The target was the CRESS-DNA virus Rep endonuclease domain of the replication-associated protein from Mungbean yellow mosaic virus.

Target sequence: AINAKNYFLTYPRCPLTKEDVLEQLLALSTPVNKKFIRVCRELHEDGEPHLHVLLQFEGKLQTKNERFFDLVSPTRSTHYHPNIQAAKSASDVKSYMDKDGDVLDHGSF

Starting minibinder: NPPPPMMKFLNFLKEALIKRVKKSRAKPSLRERIVRFFERADREAEKSGDEELIAAYAQEAMDLLDELDDEQ

In silico complex, binder last:
Amino acid sequence: AINAKNYFLTYPRCPLTKEDVLEQLLALSTPVNKKFIRVCRELHEDGEPHLHVLLQFEGKLQTKNERFFDLVSPTRSTHYHPNIQAAKSASDVKSYMDKDGDVLDHGSF
Amino acid sequence: NPPPPMMKFLNFLKEALIKRVKKSRAKPSLRERIVRFFERADREAEKSGDEELIAAYAQEAMDLLDELDDEQ
């Protein structure tokens, strides 16, 4: 189980748009309010799209469900499971994401 | 073959750790844990393309950065 305010999510080979990703994450029912979400889309060196998400909550979110942050294709036929990282501070993650420039932000950091 | 996506992030975190250690006066026990982290990560990252293992090292690096920041 993870109990953290900041989540860094990496979705390999995920072709969803930044807007679709944000919409799905905002729709998640969480007992703690979402404070800041940054979605970054990156083309990996092999040409495959990857998505990175910084998801910051107002307080610590506890999750035992490894699939809680899974995203789905528009037809719901494909699921995209992320690598999940958690931290007390989001500053290093945000700095890492700043270099790509292809970001969509929601909320206040 | 391009490296796994998490390898780029792990390398970023390793650089962040180096910079933070140079700027802070971490306790000896924390400095020793950071040294051991680099020894293990360097050894295994050189031979591994295992995304799950790389992600585990990335998490350890983030935890160490958090601990360094807490000591400030």

Every structure and effect described here came from a model's prediction of the interface, not from measurement.

The first step changed R to K at position 20 and Q to S at position 59 of the binder. R20, in helix 1, had formed a salt bridge with target D92, while Q59, in helix 3, had lain against target Q85 and hydrogen-bonded to Q85 and A86. Predicted binding was weaker, and the starting design remained the running best. The model could not place the variant reliably. The shorter side chains may have failed to reach their partners, though neither was tested alone.

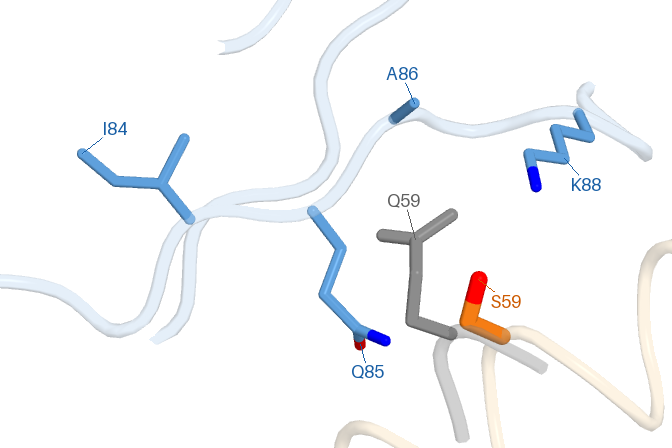
Q to S at position 59, with the old side chain gray, the new one orange, and target I84, Q85, A86 and K88 blue. The close-ups each come from a single predicted structure, whose polar contacts are dashed; some don't hold up in repeat predictions, and the text doesn't count them.

Next came F to V at position 9 and D to Q at position 66. The binder's F9 had rested against target F8 and Y96, and its D66 had hydrogen-bonded to the backbone of target K88. The pair performed about the same in silico and was not kept. V9 still met both aromatic rings, whereas Q66 only grazed target K88 and S89. A new salt bridge between binder K8 and target D100 may have offset that loss.

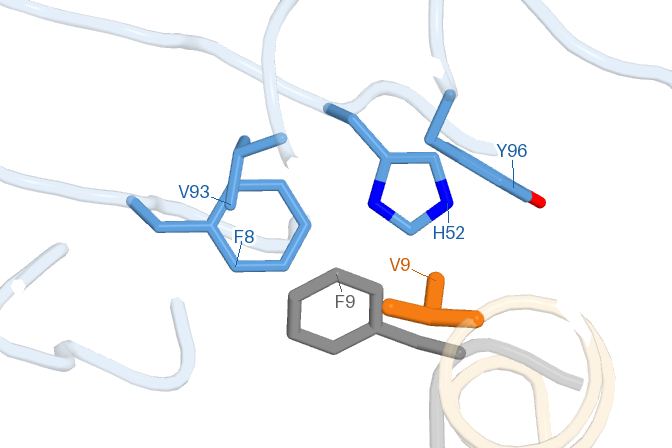
F to V at position 9, among target F8, H52, V93 and Y96.

The third step substituted F to Y at position 9 and R to Y at position 20, altering the helix 1 residues that had met target F8 and Y96, and target D92, respectively. By the model, this variant was far less likely to bind. It had no dependable placement to inspect. Tyrosine at 20 could not supply a salt bridge, and a hydroxyl at 9 might have been awkward to bury, so either could have been responsible.

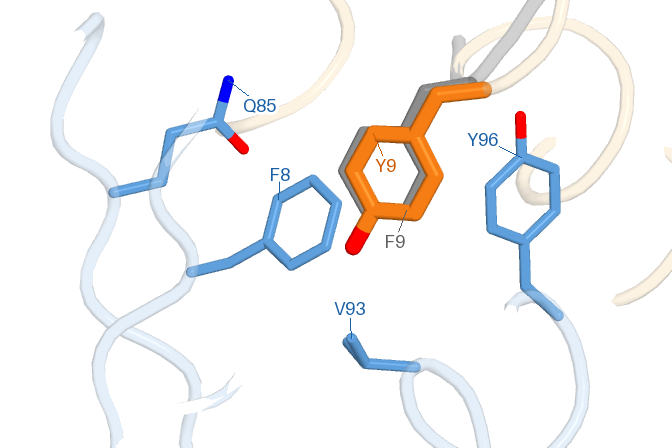
F to Y at position 9, with target F8, Q85, V93 and Y96.

The fourth step changed N to S at position 1, a loop residue with no stable hold on the target. Predicted binding was essentially unchanged, and the substitution was set aside. Serine found no lasting partner either, as might be expected at a mobile chain end.

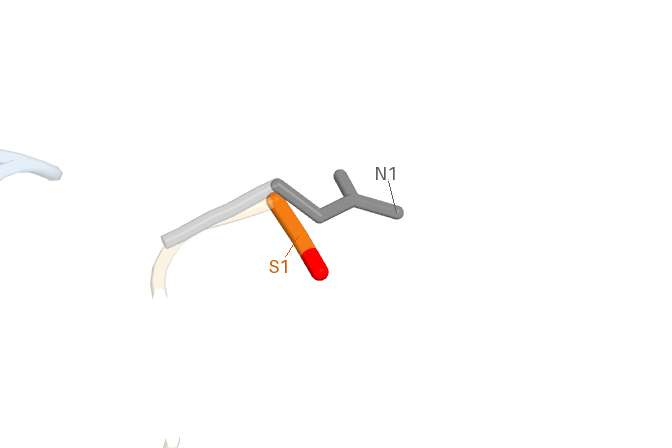
N to S at position 1, with no target residue near enough to draw.

The fifth step combined P to Q at position 2 with M to H at position 6. Binder P2 had lain along target H44, E45 and D46, and M6, in helix 1, against target T10, N83 and Q85. The variant roughly matched the running best, which stayed in place. Q2 retained target E45, and H6 retained target T10 and N83. Several contacts disappeared, including the hydrogen bond from binder E51 to target N83, so the contacts alone did not explain the tie.

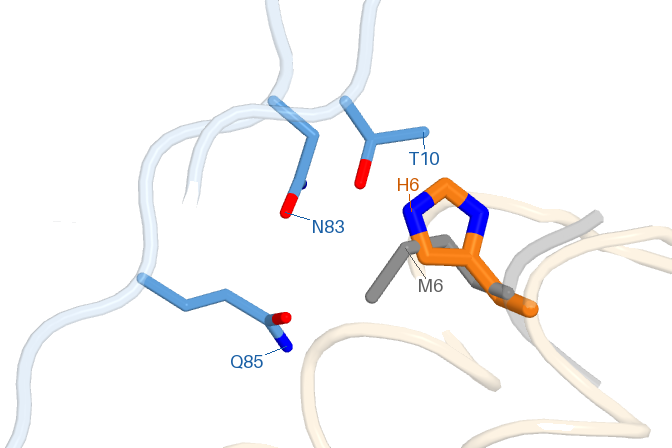
M to H at position 6, beside target T10, N83 and Q85.

In the sixth step, the substitutions were A to K at position 16, in helix 1, and L to Y at position 65, in helix 3. Both old residues had only brushed target D92. The pair was predicted to destabilize the complex severely, and no trustworthy arrangement emerged. A lysine near an aspartate might seem attractive, but one or both larger side chains may have crowded this part of the interface.

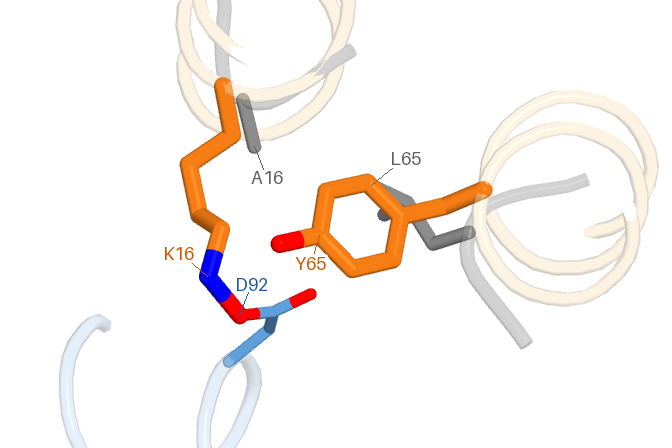
A to K at position 16 and L to Y at position 65, near target D92.

The seventh step changed K to P at position 8 and I to L at position 54. Binder K8 had formed a salt bridge with target E42 and leaned on target Y96, while I54 had no persistent target contact. The variant underperformed by a wide margin in silico, and its position on the target was uncertain. Proline was the likelier cause, since it removes the charge and lacks the backbone NH used in helical hydrogen bonding, but it was not tested separately.

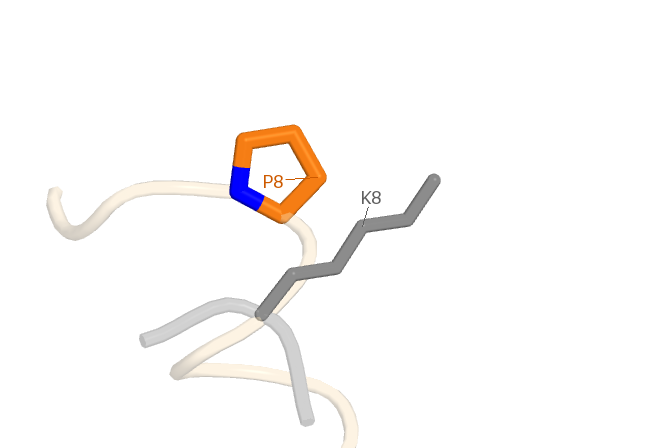
K to P at position 8, with the old binder laid onto the new pose and no target residue close enough to draw.

The eighth step changed M to L at position 62, where helix 3 had touched target Q85 and A87. Predicted binding was stronger, and this design became the running best. Leucine stayed against target Q85 and gained no partner, so the contacts did not explain the improvement. Perhaps its less flexible side chain cost less to order or better supported the binder's fold.

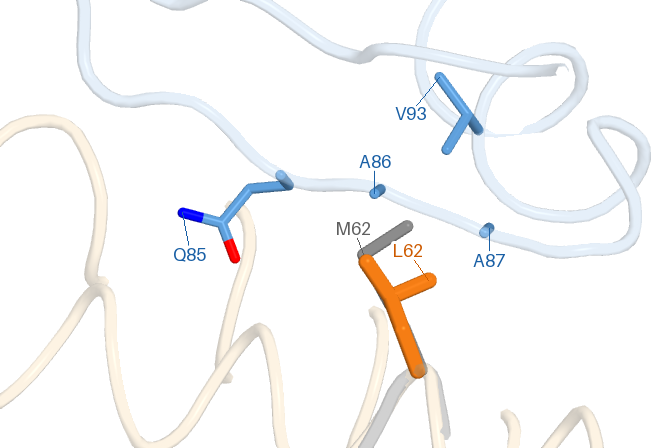
M to L at position 62, with target Q85, A86, A87 and V93.

On that background, the ninth step introduced P to R at position 4 and P to D at position 5, where the binder's opening loop entered helix 1. P4 had skimmed target H44, and P5 had sat against target H44 and H50. The pair was predicted to stabilize the complex and was carried forward. R4 formed a salt bridge with target E45. D5 settled among target T10, H50 and H52 and hydrogen-bonded to H44 and H50. Together, these polar contacts plausibly outweighed both the repulsion between D5 and target E42 and the lost backbone hydrogen bond from binder P3 to target H44.

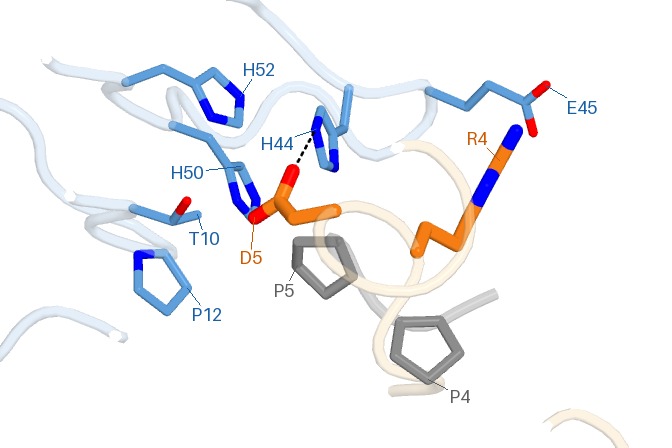
P to R at position 4 and P to D at position 5, with target T10, P12, H44, E45, H50 and H52.

The tenth step paired N to S at position 1 with A to L at position 16. In the running best, N1 now hydrogen-bonded to target D46, and A16 still only grazed target D92. The model found binding about equally likely, so the pair was dropped. S1 hydrogen-bonded to target R13, and L16 made fuller contact with target D92. Trading one peripheral bond for another and adding a little packing apparently mattered little.

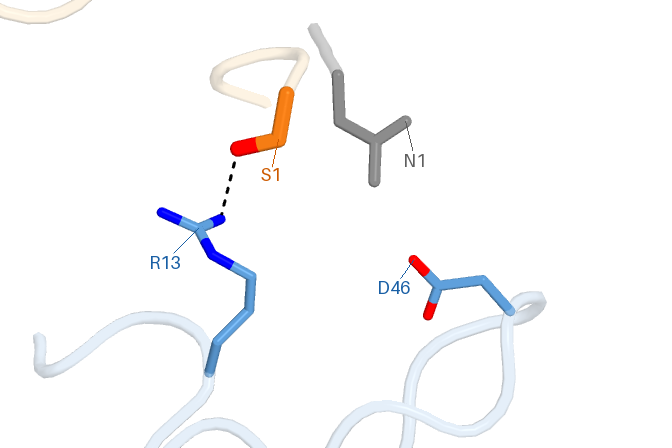
N to S at position 1, with target R13 and D46.

The eleventh step again changed N to S at position 1, the partner of target D46, now alongside K to M at position 14, which had no steady target partner. Predicted binding held level, and neither was retained. The backbone of S1 hydrogen-bonded to target H44, while M14 stayed out of the interface. Binder D5 lost its hydrogen bonds to target H44 and H50, suggesting that those particular bonds were dispensable.

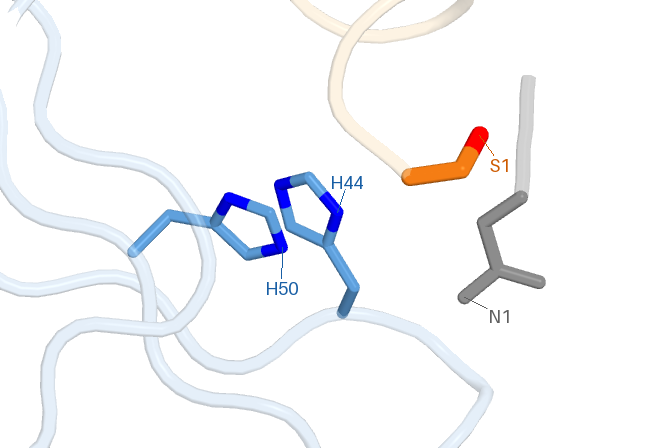
N to S at position 1, with target H44 and H50 and the old binder laid onto the new pose.

The twelfth step changed only N to S at position 1, replacing the residue that had bonded to target D46. It neither outperformed nor underperformed the running best in silico and was not adopted. Serine made no lasting target contact, so the asparagine's bond probably contributed little.

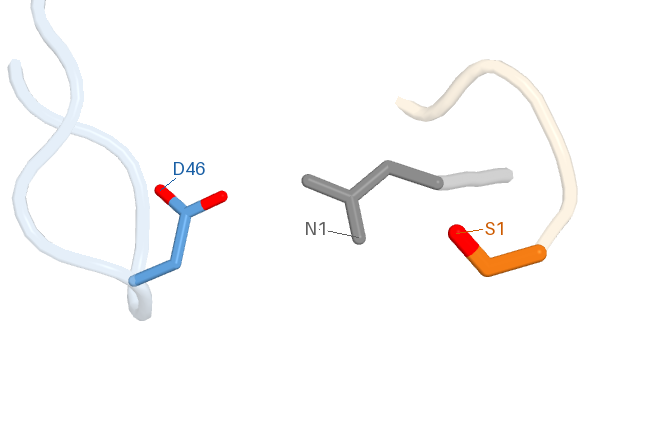
N to S at position 1, with target D46.

The thirteenth step brought D to H at position 5 and D to V at position 63. Binder D5 had occupied the target's cluster of H44, H50 and H52, whereas D63, in helix 3, had no regular target contact. Predicted binding was much weaker. H5 lay against target F8, H52 and Y96, hydrogen-bonding to the latter two, and binder K8 lost its salt bridge with target E42. The bulkier, nonacidic histidine may have displaced the start of helix 1. V63 remained off the target but could have unsettled its own helix.

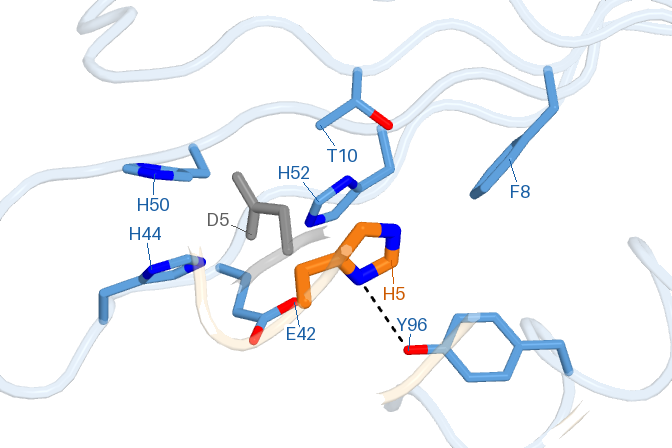
D to H at position 5, among target F8, T10, E42, H44, H50, H52 and Y96.

The fourteenth step combined A to L at position 16, at the edge of target D92, with I to T at position 54, which had no firm target contact. This design slightly outperformed the running best in silico and replaced it. L16 rested against target D92, T54 found no target partner, and the backbone of binder A55 gained a hydrogen bond to target Q85. Both of those new contacts had also appeared in the tenth step without benefit, so leucine alone could not be credited.

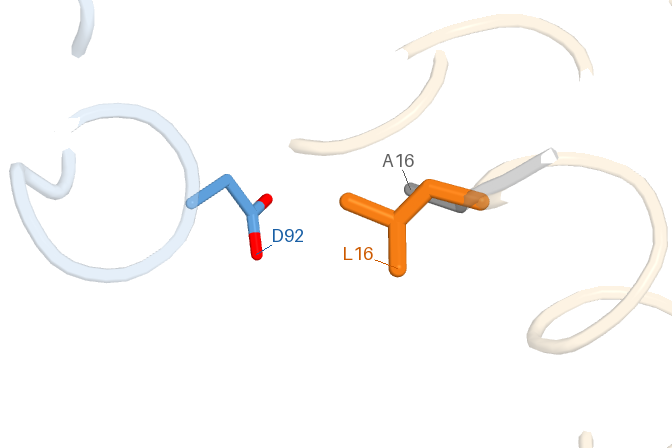
A to L at position 16, beside target D92.

The fifteenth step changed A to Q at position 55, the helix 3 residue whose backbone now bonded to target Q85. The model judged the variant far less likely to bind. Yet glutamine kept that bond and added hydrogen bonds to target N83, Q85 and the backbone of I84. Meanwhile, binder Q59 lost its backbone bond to target Q85, binder M6 left target T10, and binder K8 approached the like-charged target K99. Accommodating the longer side chain probably shifted the binder, costing more across the interface than it gained locally.

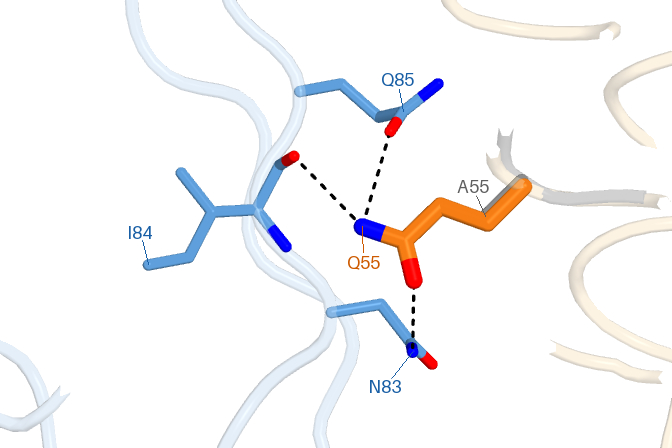
A to Q at position 55, with target N83, I84 and Q85.

The sixteenth step substituted P to F at position 3 and F to Y at position 12. Binder P3 had touched target P12, and binder F12 had nestled against target S95, Y96 and K99. Predicted stability of the complex hardly moved, and the running best stood. F3 had no steady partner, while Y12 lay against target D92 and Y96 and hydrogen-bonded to their backbones. These gains may have balanced the losses, which again included binder D5's bonds to target H44 and H50.

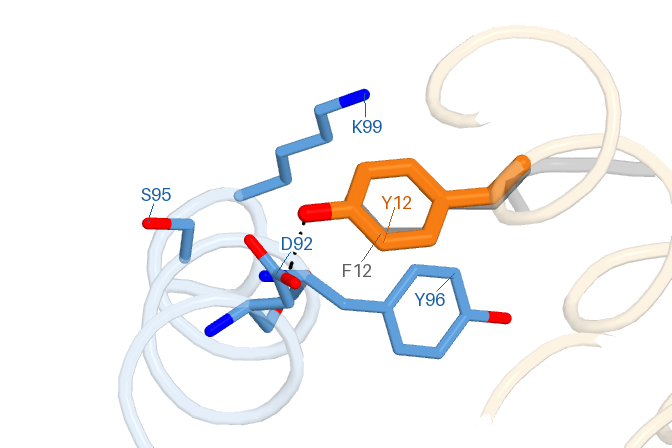
F to Y at position 12, with target D92, S95, Y96 and K99.

The best design overall came from the fourteenth step and carried R4, D5, L16, T54 and L62. Its predicted binding was far stronger than that of the starting design, although the model was only moderately confident of the interface.

Final minibinder: NPPRDMMKFLNFLKELLIKRVKKSRAKPSLRERIVRFFERADREAEKSGDEELTAAYAQEALDLLDELDDEQ

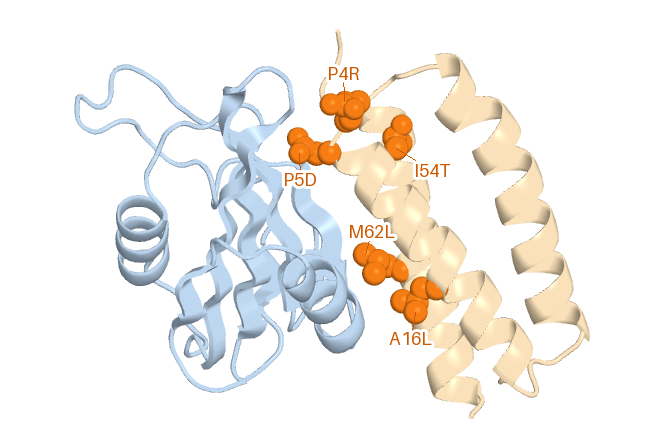
The whole final complex, with the target pale blue, the binder pale orange, and side chains that differ from the start as orange spheres.

Taken together, the predictions favored a polar entry into the binder's helix 1, with R4 facing target E45 and the small, acidic D5 among the target's histidines, a benefit seen only as a pair. Farther along, they favored hydrophobic side chains at positions 9 and 12 against target Y96 and its neighbors, and positive charges in K8 and R20 opposite target E42 and D92. Binder M6 met target T10 and N83, and L16 met target D92. In paired substitutions, histidine at 6, valine at 9 and tyrosine at 12 were tolerated.

On helix 3, the predictions favored a small residue at 55 and leucine at 62, the two preferences isolated by single substitutions. The best design also kept Q59 against target Q85 and A86, and acidic D66 and D70 beside target K88. The model argued most directly against glutamine at 55, despite its extra hydrogen bonds. It also disfavored the paired variants that put histidine at 5 or proline at 8, replaced R20, or placed lysine at 16 with tyrosine at 65.